# Side-chain substitutions in a minibinder against a LuxR family regulator

The target is a LuxR family transcriptional regulator, and the chain studied here may represent a single domain of it.

Target sequence: MTLRILIVEDEIIIARFIEQQLKTNFSCTTQIALSAKEAQVAMENFQPHLLLCDIHLEEELTGITLVTELRQQYYFEVIYITSYQSRPIIEKASATNPANYLIKPIDEAQLYAGIQLVLPKIQNQPQSGKKPEAPDALLNETELRILQLIREQKTTKEIAADLHLSPYTIKNHRHKICRKLELKDENNALLRWALENNYPAGN

Starting minibinder sequence: GPTPGQQREIDRYAAEIERDLRRIVAEAPGGEKPASARHAEYILFPIRVLTPVLPPAEMIELLELVARRYQ

Structure prediction before any mutation:
Amino acid sequence: MTLRILIVEDEIIIARFIEQQLKTNFSCTTQIALSAKEAQVAMENFQPHLLLCDIHLEEELTGITLVTELRQQYYFEVIYITSYQSRPIIEKASATNPANYLIKPIDEAQLYAGIQLVLPKIQNQPQSGKKPEAPDALLNETELRILQLIREQKTTKEIAADLHLSPYTIKNHRHKICRKLELKDENNALLRWALENNYPAGN
Amino acid sequence: GPTPGQQREIDRYAAEIERDLRRIVAEAPGGEKPASARHAEYILFPIRVLTPVLPPAEMIELLELVARRYQ
């Protein structure tokens, strides 16, 4: 099994160039989406690990809106490949937690470098597919409290102190929460999930 | 490799696309024209890279789509 990469780009010639470079240089399967709507369909049918996404998809900033919406429903990494280079737009894109931001025009070497530098992290613990619905139905009150403290970027030791539990107990809870949410057991996977998702904070 | 006829068709589309993109860049309003020129190069460069590696019939179909987009 190889990495699944979705190319979201409304210029077919650019999309085909990216696809050719990916297949030449990486062990992957690819699909092209020429619009935000096609990308949404591909999230269900192709379930990509990685999106290579233009910010301009027929209209300005449609790529950022698309990724923002997809983050609520799916696990994936994103690299933006776009002509936008202004600081305000880069800041808006940064809020979607991308793995990289590549500025067009991009030749073969720039594309390779921009993907290769982040690819090992993606391949080591690949995440894809639909997020579990209704996480508040999966997690008990203590687990939701732990998620909130993780969102506040507290360490296992700090969480243990706040909740008057041992660090071993918190570590076990973190592992169980990861299993319930179908996350790989990685130090930052639960933090990324907590930052990227809406869920009840508990009272 | 392409037949001589396929090669002529590829060359004709590529020239047509380049001419149309140059016209679009030249007609762009003054001020911040780098976006238009940058976009044109971003179309032309992939054509040069893909032409030797795609099957000729497939490349011709791709170039037809690009040519229609920029007419």

The site centres on a target helix that exposes hydrophobic I12, I13, I14 and F17 beside polar R16 and Q20. Neighbouring target loops contribute acidic D10 and E11 and the stretches S83 to Q85 and K104 to D107. The binder meets this surface with its second and third helices.

All structures and changes in binding come from computational prediction, and none is measured in the laboratory. Each round modifies the template, the best design so far. Substitutions always belong to the binder, and target residues are identified as such.

## Round 1: I47V+V49R+L54E+L62E

In the starting design, binder I47 touches target I13, V49 touches target F17, loop residue L54 grazes target R16, and L62 lies against target I12, I13 and R16. Predicted binding is greatly reduced. The variant cannot be placed reliably on the target, plausibly because charges now face a hydrophobic surface.

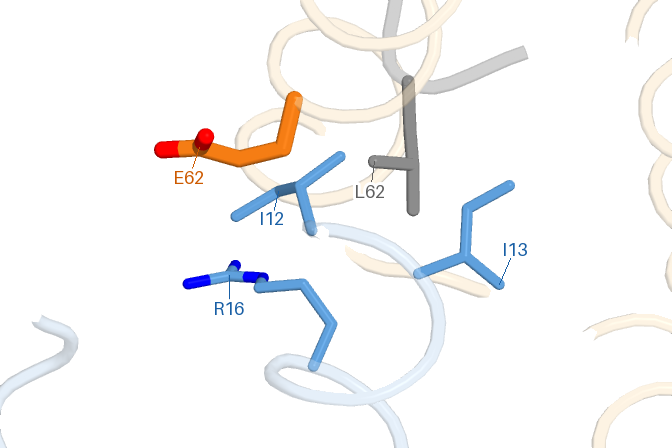
L62E beside target I12, I13 and R16, with the old side chain gray, the new one orange and target residues blue. These views use one predicted model apiece and draw its polar contacts as dashes; the discussion ignores those that don't recur across predictions.

## Round 2: R38G+I47T+Y70E

Binder R38 skims target S83, Q85 and K104, I47 meets target I13, and Y70 hydrogen-bonds to target E11. The combination is predicted to weaken binding severely, leaving no dependable complex. Glycine may destabilize helix 2, threonine offers less nonpolar surface, and glutamate could repel target E11.

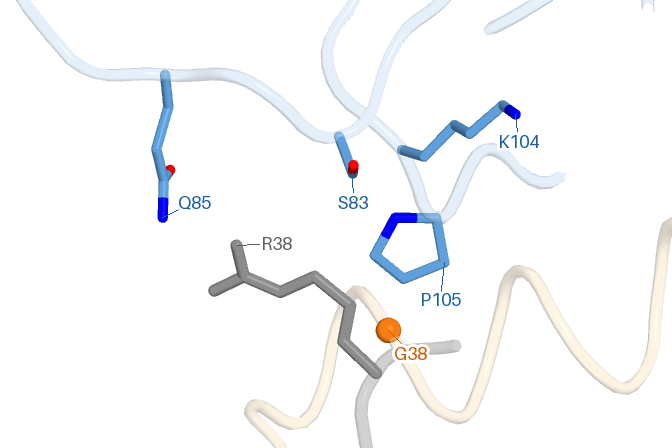
R38G, overlaid on the template's pose, near target S83, Q85, K104 and P105.

## Round 3: I47Q+V53P+L62M

These substitutions replace binder I47 and L62, which share target I13, and V53, which contacts target Q20. The modelled interface deteriorates sharply. With the binder's position uncertain, explanations are tentative: proline may distort helix 2, and glutamine may be too polar for its surroundings.

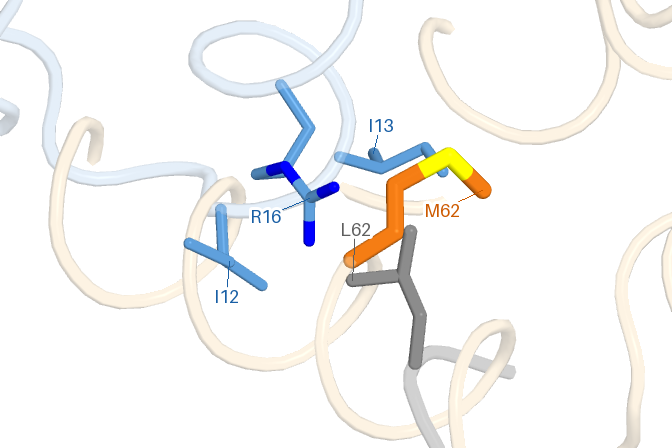
L62M, superimposed on the template's pose, with target I12, I13 and R16.

## Round 4: V53L+L54E

Binder V53 rests on target Q20, while the adjacent L54 only brushes target R16. The pair is predicted to diminish binding greatly, and no clear arrangement emerges. L54E also appears in round 1, hinting that this leucine supports the binder's fold, although neither round isolates it.

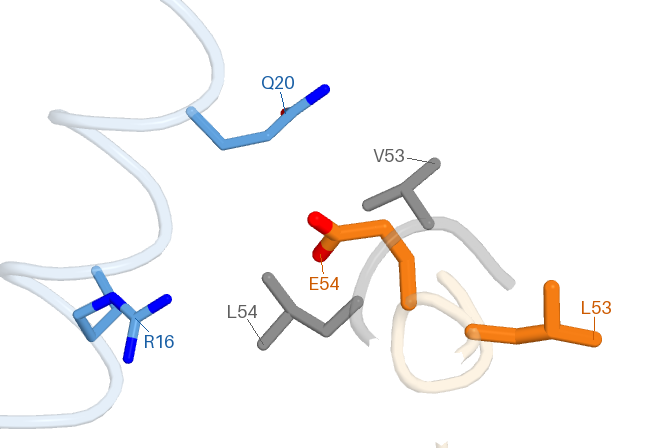
V53L+L54E, overlaid on the template's pose, beside target R16 and Q20.

## Round 5: V49D+L50M

Binder V49 and L50 both cover target F17, and L50 also reaches target I13, R16 and Q20. Predicted binding is much reduced, with no trustworthy placement. The cost of burying aspartate against an aromatic ring is a likely cause, though methionine may also fit poorly.

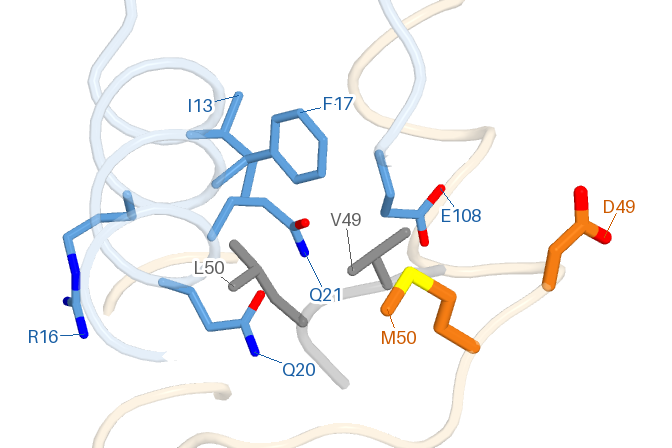
V49D+L50M, laid onto the template's pose, facing target I13, R16, F17 and Q20.

## Round 6: R38E+V49I+L50V+Y70E

Binder V49 and L50, over target F17, change together with R38, near target K104, and Y70, the partner of target E11. This set is predicted to weaken binding markedly, and the complex is poorly defined. Reshaped aliphatic side chains may spoil the central fit, while Y70E again brings like charges together.

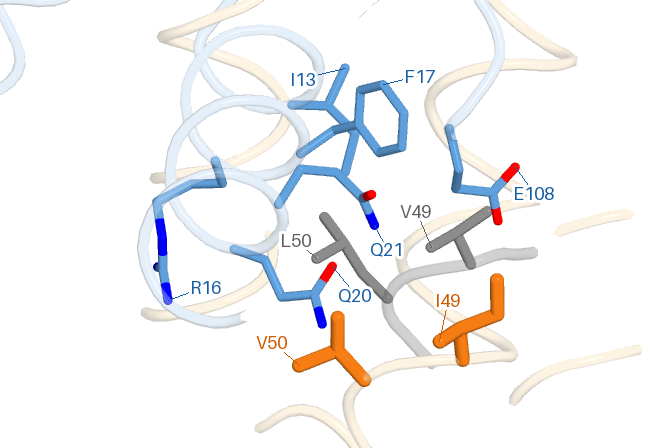
V49I+L50V, overlaid on the template's pose, with target I13, R16, F17 and Q20.

## Round 7: H39K+Y42M

On binder helix 2, H39 contacts target E11, and Y42 lies against target I14, K104 and P105. Predicted binding is improved, and this variant replaces the starting design as the template. K39 forms a salt bridge with target E11, while M42 settles against target S83, K104 and P105. Charge complementarity and a more adaptable hydrophobic side chain may both contribute.

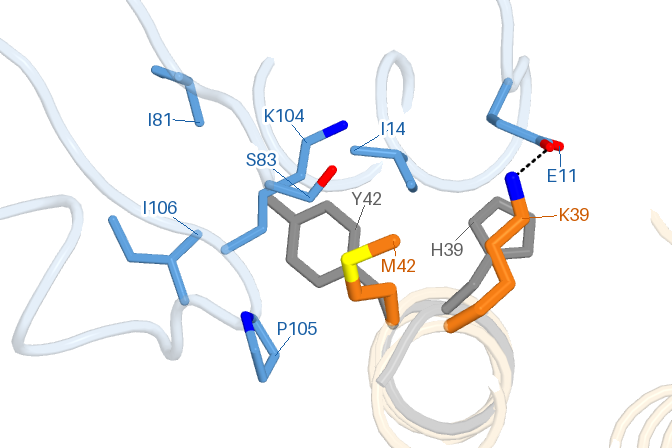
H39K+Y42M among target E11, I14, S83, K104 and P105.

## Round 8: L65M+V66M

On binder helix 3, L65 lightly touches target I12 and V66 sits against target I13. The modelled interface deteriorates substantially. Each methionine contacts the corresponding isoleucine, and binder F45 gains target E108, but binder R69 loses a salt bridge to target D10. Longer side chains may displace helix 3, although the contacts hardly explain so large an effect.

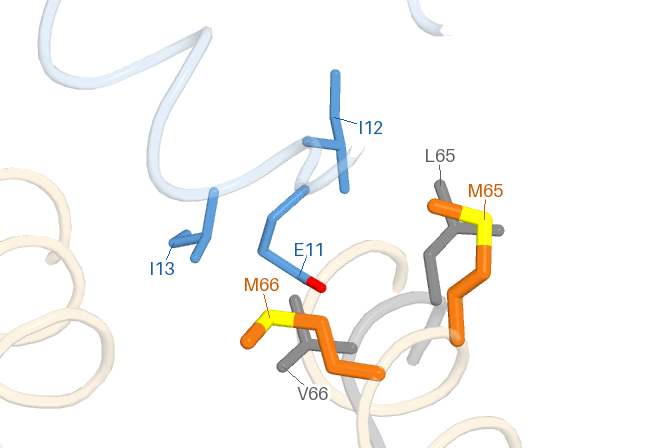
L65M+V66M beside target E11, I12 and I13.

## Round 9: K39H+M42W+F45R+V49T

Binder K39 pairs with target E11, M42 contacts target S83, K104 and P105, and F45 and V49 share target F17. The substitutions are predicted to diminish binding. W42 reaches target I14, F17 and I106, but H39 loses the salt bridge, R45 makes no lasting contact and T49 only grazes the target. These losses probably outweigh anything tryptophan adds.

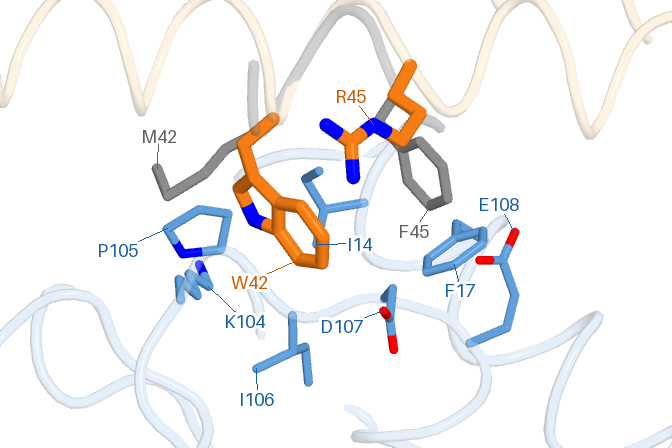
M42W+F45R with target I14, F17, P105 and D107.

## Round 10: M42Y+P46Y+I47M

Binder M42 lies by target K104 and P105, P46 covers target I13 and F17, and I47 adjoins target I13. Predicted binding is reduced. Y42 and M47 keep their predecessors' partners, while Y46 touches target I14 and F17 and hydrogen-bonds to the target I106 backbone. Binder I43, however, loses target E11 and I14, suggesting that added bulk shifts helix 2.

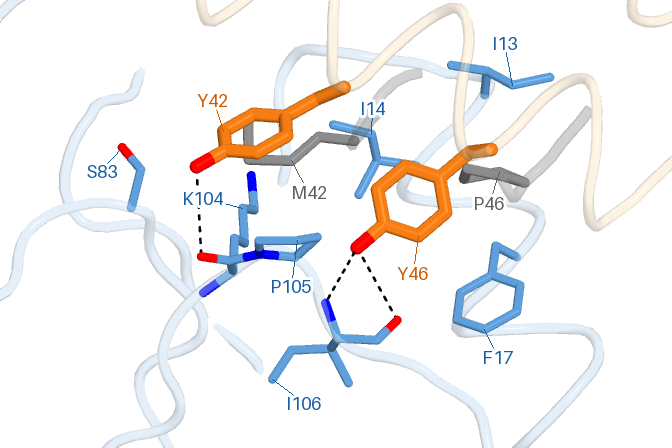
M42Y+P46Y near target I14, F17, P105 and I106.

## Round 11: R38A+K39Q

In the template, binder R38 contacts target P105 and K39 pairs with target E11. Predicted binding is essentially unchanged, and the template is retained. A38 scarcely reaches target P105 and Q39 has no persistent partner, so neither positive charge appears essential in this background.

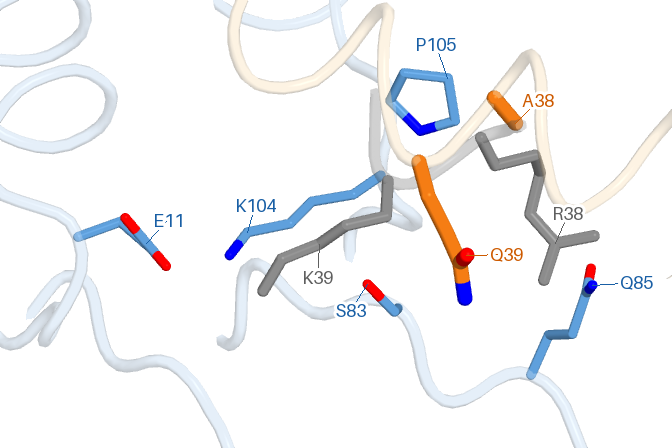
R38A+K39Q beside target E11, S83 and P105.

## Round 12: P46F+L50H+R69V

Binder P46 and L50 both lie over target I13 and F17, while R69 forms salt bridges with target D10 and E11. The trio is predicted to weaken binding drastically, and no reliable binding mode remains. Central crowding, a polar histidine and the loss of charge pairing could each be responsible.

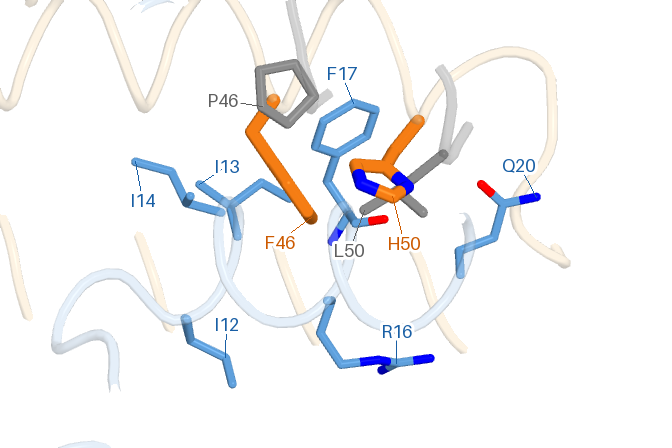
P46F+L50H, superimposed on the template's pose, with target I13, R16, F17 and Q20.

## Round 13: D20R+F45L+P46S

Binder D20, on helix 1, has no regular target partner, whereas F45 touches target F17 and D107, and P46 touches target I13 and F17. The combination is predicted to boost binding and becomes the template. R20 stays out of contact, L45 keeps target D107, and S46 keeps both of proline's partners. Binder E32 and A35 gain target Q85 and S83, respectively, as L50 and L62 lose target I13. Removing a proline from within helix 2 may let it reseat, though no substitution is tested alone.

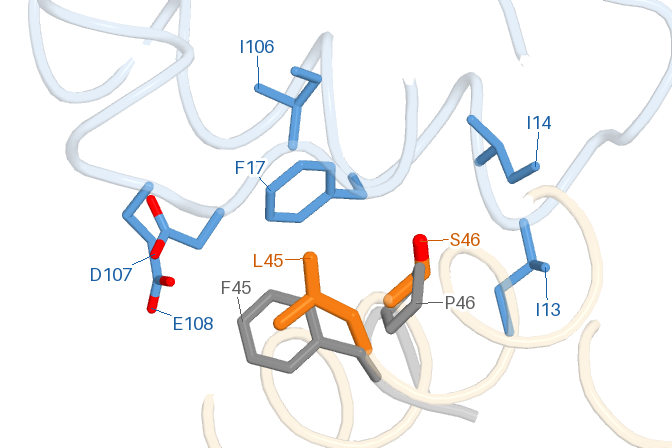
F45L+P46S facing target I13, F17 and D107.

## Round 14: S36T+L63M+E64R+A67L

Of these positions on binder helices 2 and 3, only L63 meets the target, lightly, at target I13. The modelled interface improves, and all four substitutions are carried forward. None of the new side chains holds a target contact. Binder R38 gains target P105 and a hydrogen bond to the target S83 backbone, and L65 gains target I12, while hydrogen bonds to target Q85 disappear. The benefit is presumably indirect, perhaps arising from the binder's internal packing.

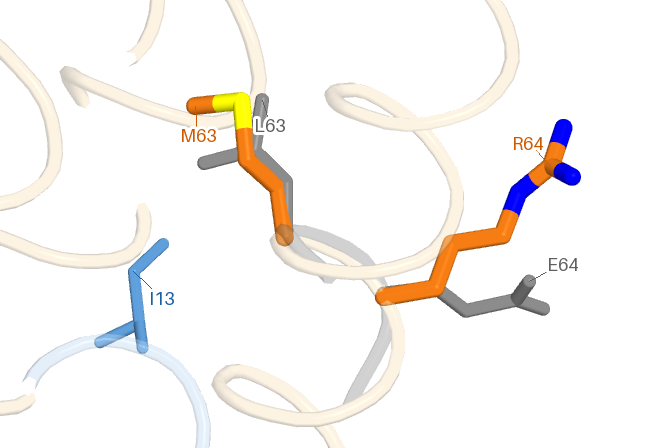
L63M+E64R shown with target I13.

## Round 15: A35K+K39R+M42W+V53P

Binder A35 sits against target S83 and Y84, K39 now pairs with target D10, M42 spans target I14, F17 and K104 to I106, and V53 touches target Q20. Predicted binding is greatly reduced. R39 finds further acidic partners and W42 extends its contacts, but R39 also approaches positively charged target K104. K35 and P53 make only glancing contact, and binder R38 loses its packing against target S83, Q85 and K104. Crowding and repulsion probably unsettle this edge, and proline may add strain.

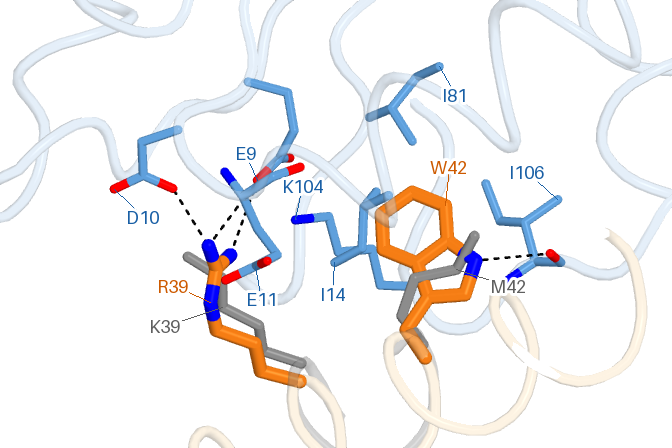
K39R+M42W among target E9, D10, I14, I81, K104 and I106.

## Round 16: I43H+L50R+V53T+R69F

Binder I43 contacts target E11, I13 and I14, L50 contacts target R16, F17 and Q20, V53 meets target Q20, and R69 bridges target D10 and E11. The set is predicted to diminish binding severely, leaving the binder's location unresolved. Plausibly, polar groups disrupt the hydrophobic centre, R50 repels target R16, and phenylalanine cannot replace the salt bridges.

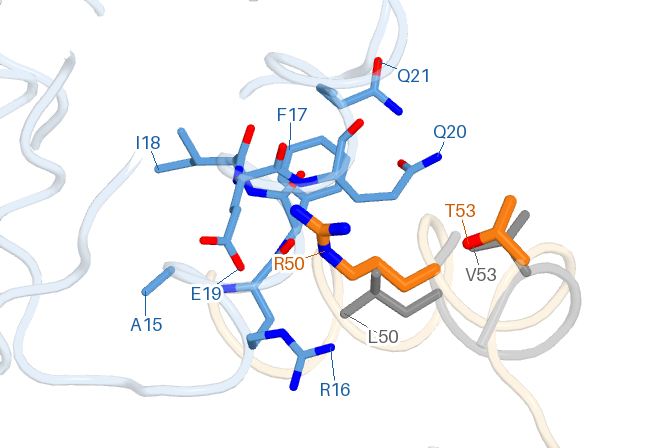
L50R+V53T, laid onto the template's pose, near target R16, F17 and Q20.

## Round 17: K39M+I47V+Y70H

Binder K39 pairs with target D10, I47 touches target I13, and Y70 hydrogen-bonds to target E11. Predicted binding is about the same, so the template stands. M39 loses the salt bridge but retains a backbone hydrogen bond to target S83. V47 and H70 preserve their predecessors' contacts, which may explain the tolerance.

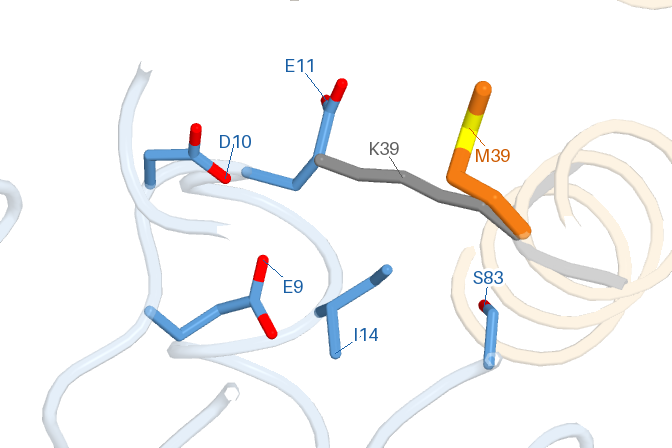
K39M beside target D10, E11, I14 and S83.

## The final design and what the predictions favor

The best design comes from round 14 and carries D20R+S36T+H39K+Y42M+F45L+P46S+L63M+E64R+A67L. Its interface is modelled with confidence, and predicted binding is greatly improved over the start.

Final sequence: GPTPGQQREIDRYAAEIERRLRRIVAEAPGGEKPATARKAEMILLSIRVLTPVLPPAEMIELMRLVLRRYQ

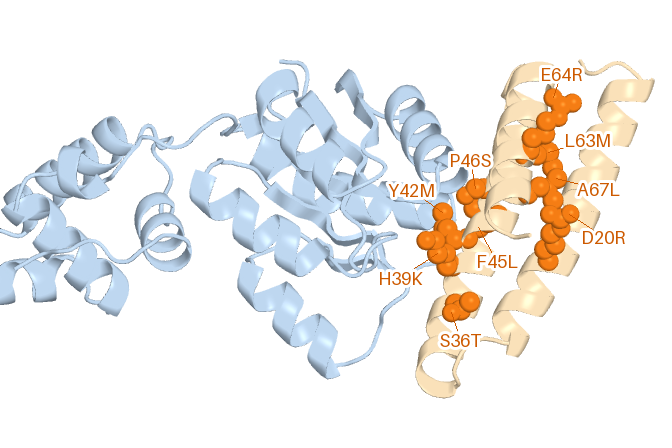
The final complex, with the target pale blue, the binder pale orange and side chains that differ from the start as orange spheres.

The predictions favor an aliphatic binder face, formed by I43, I47, V49, L50, L62 and V66, over target I12, I13, I14 and F17. Within this face, the preferred combinations place flexible methionine at binder position 42, leucine at 45 and a small residue at 46, and valine is tolerated at 47.

At the rim, they favor complementary polar groups: binder E58 opposite target R16, R69 opposite target D10 and E11, and a hydrogen-bonding tyrosine or histidine at 70. Small binder A35 fits against target S83 and Y84, whereas the charge at binder position 39 appears dispensable.

Combinations that put charges on the hydrophobic face, aromatic bulk at binder position 46, tryptophan at 42, proline at 53, or glutamate at 54 or 70 are predicted to weaken binding. Because every substitution is tested alongside others, these individual preferences remain inferences.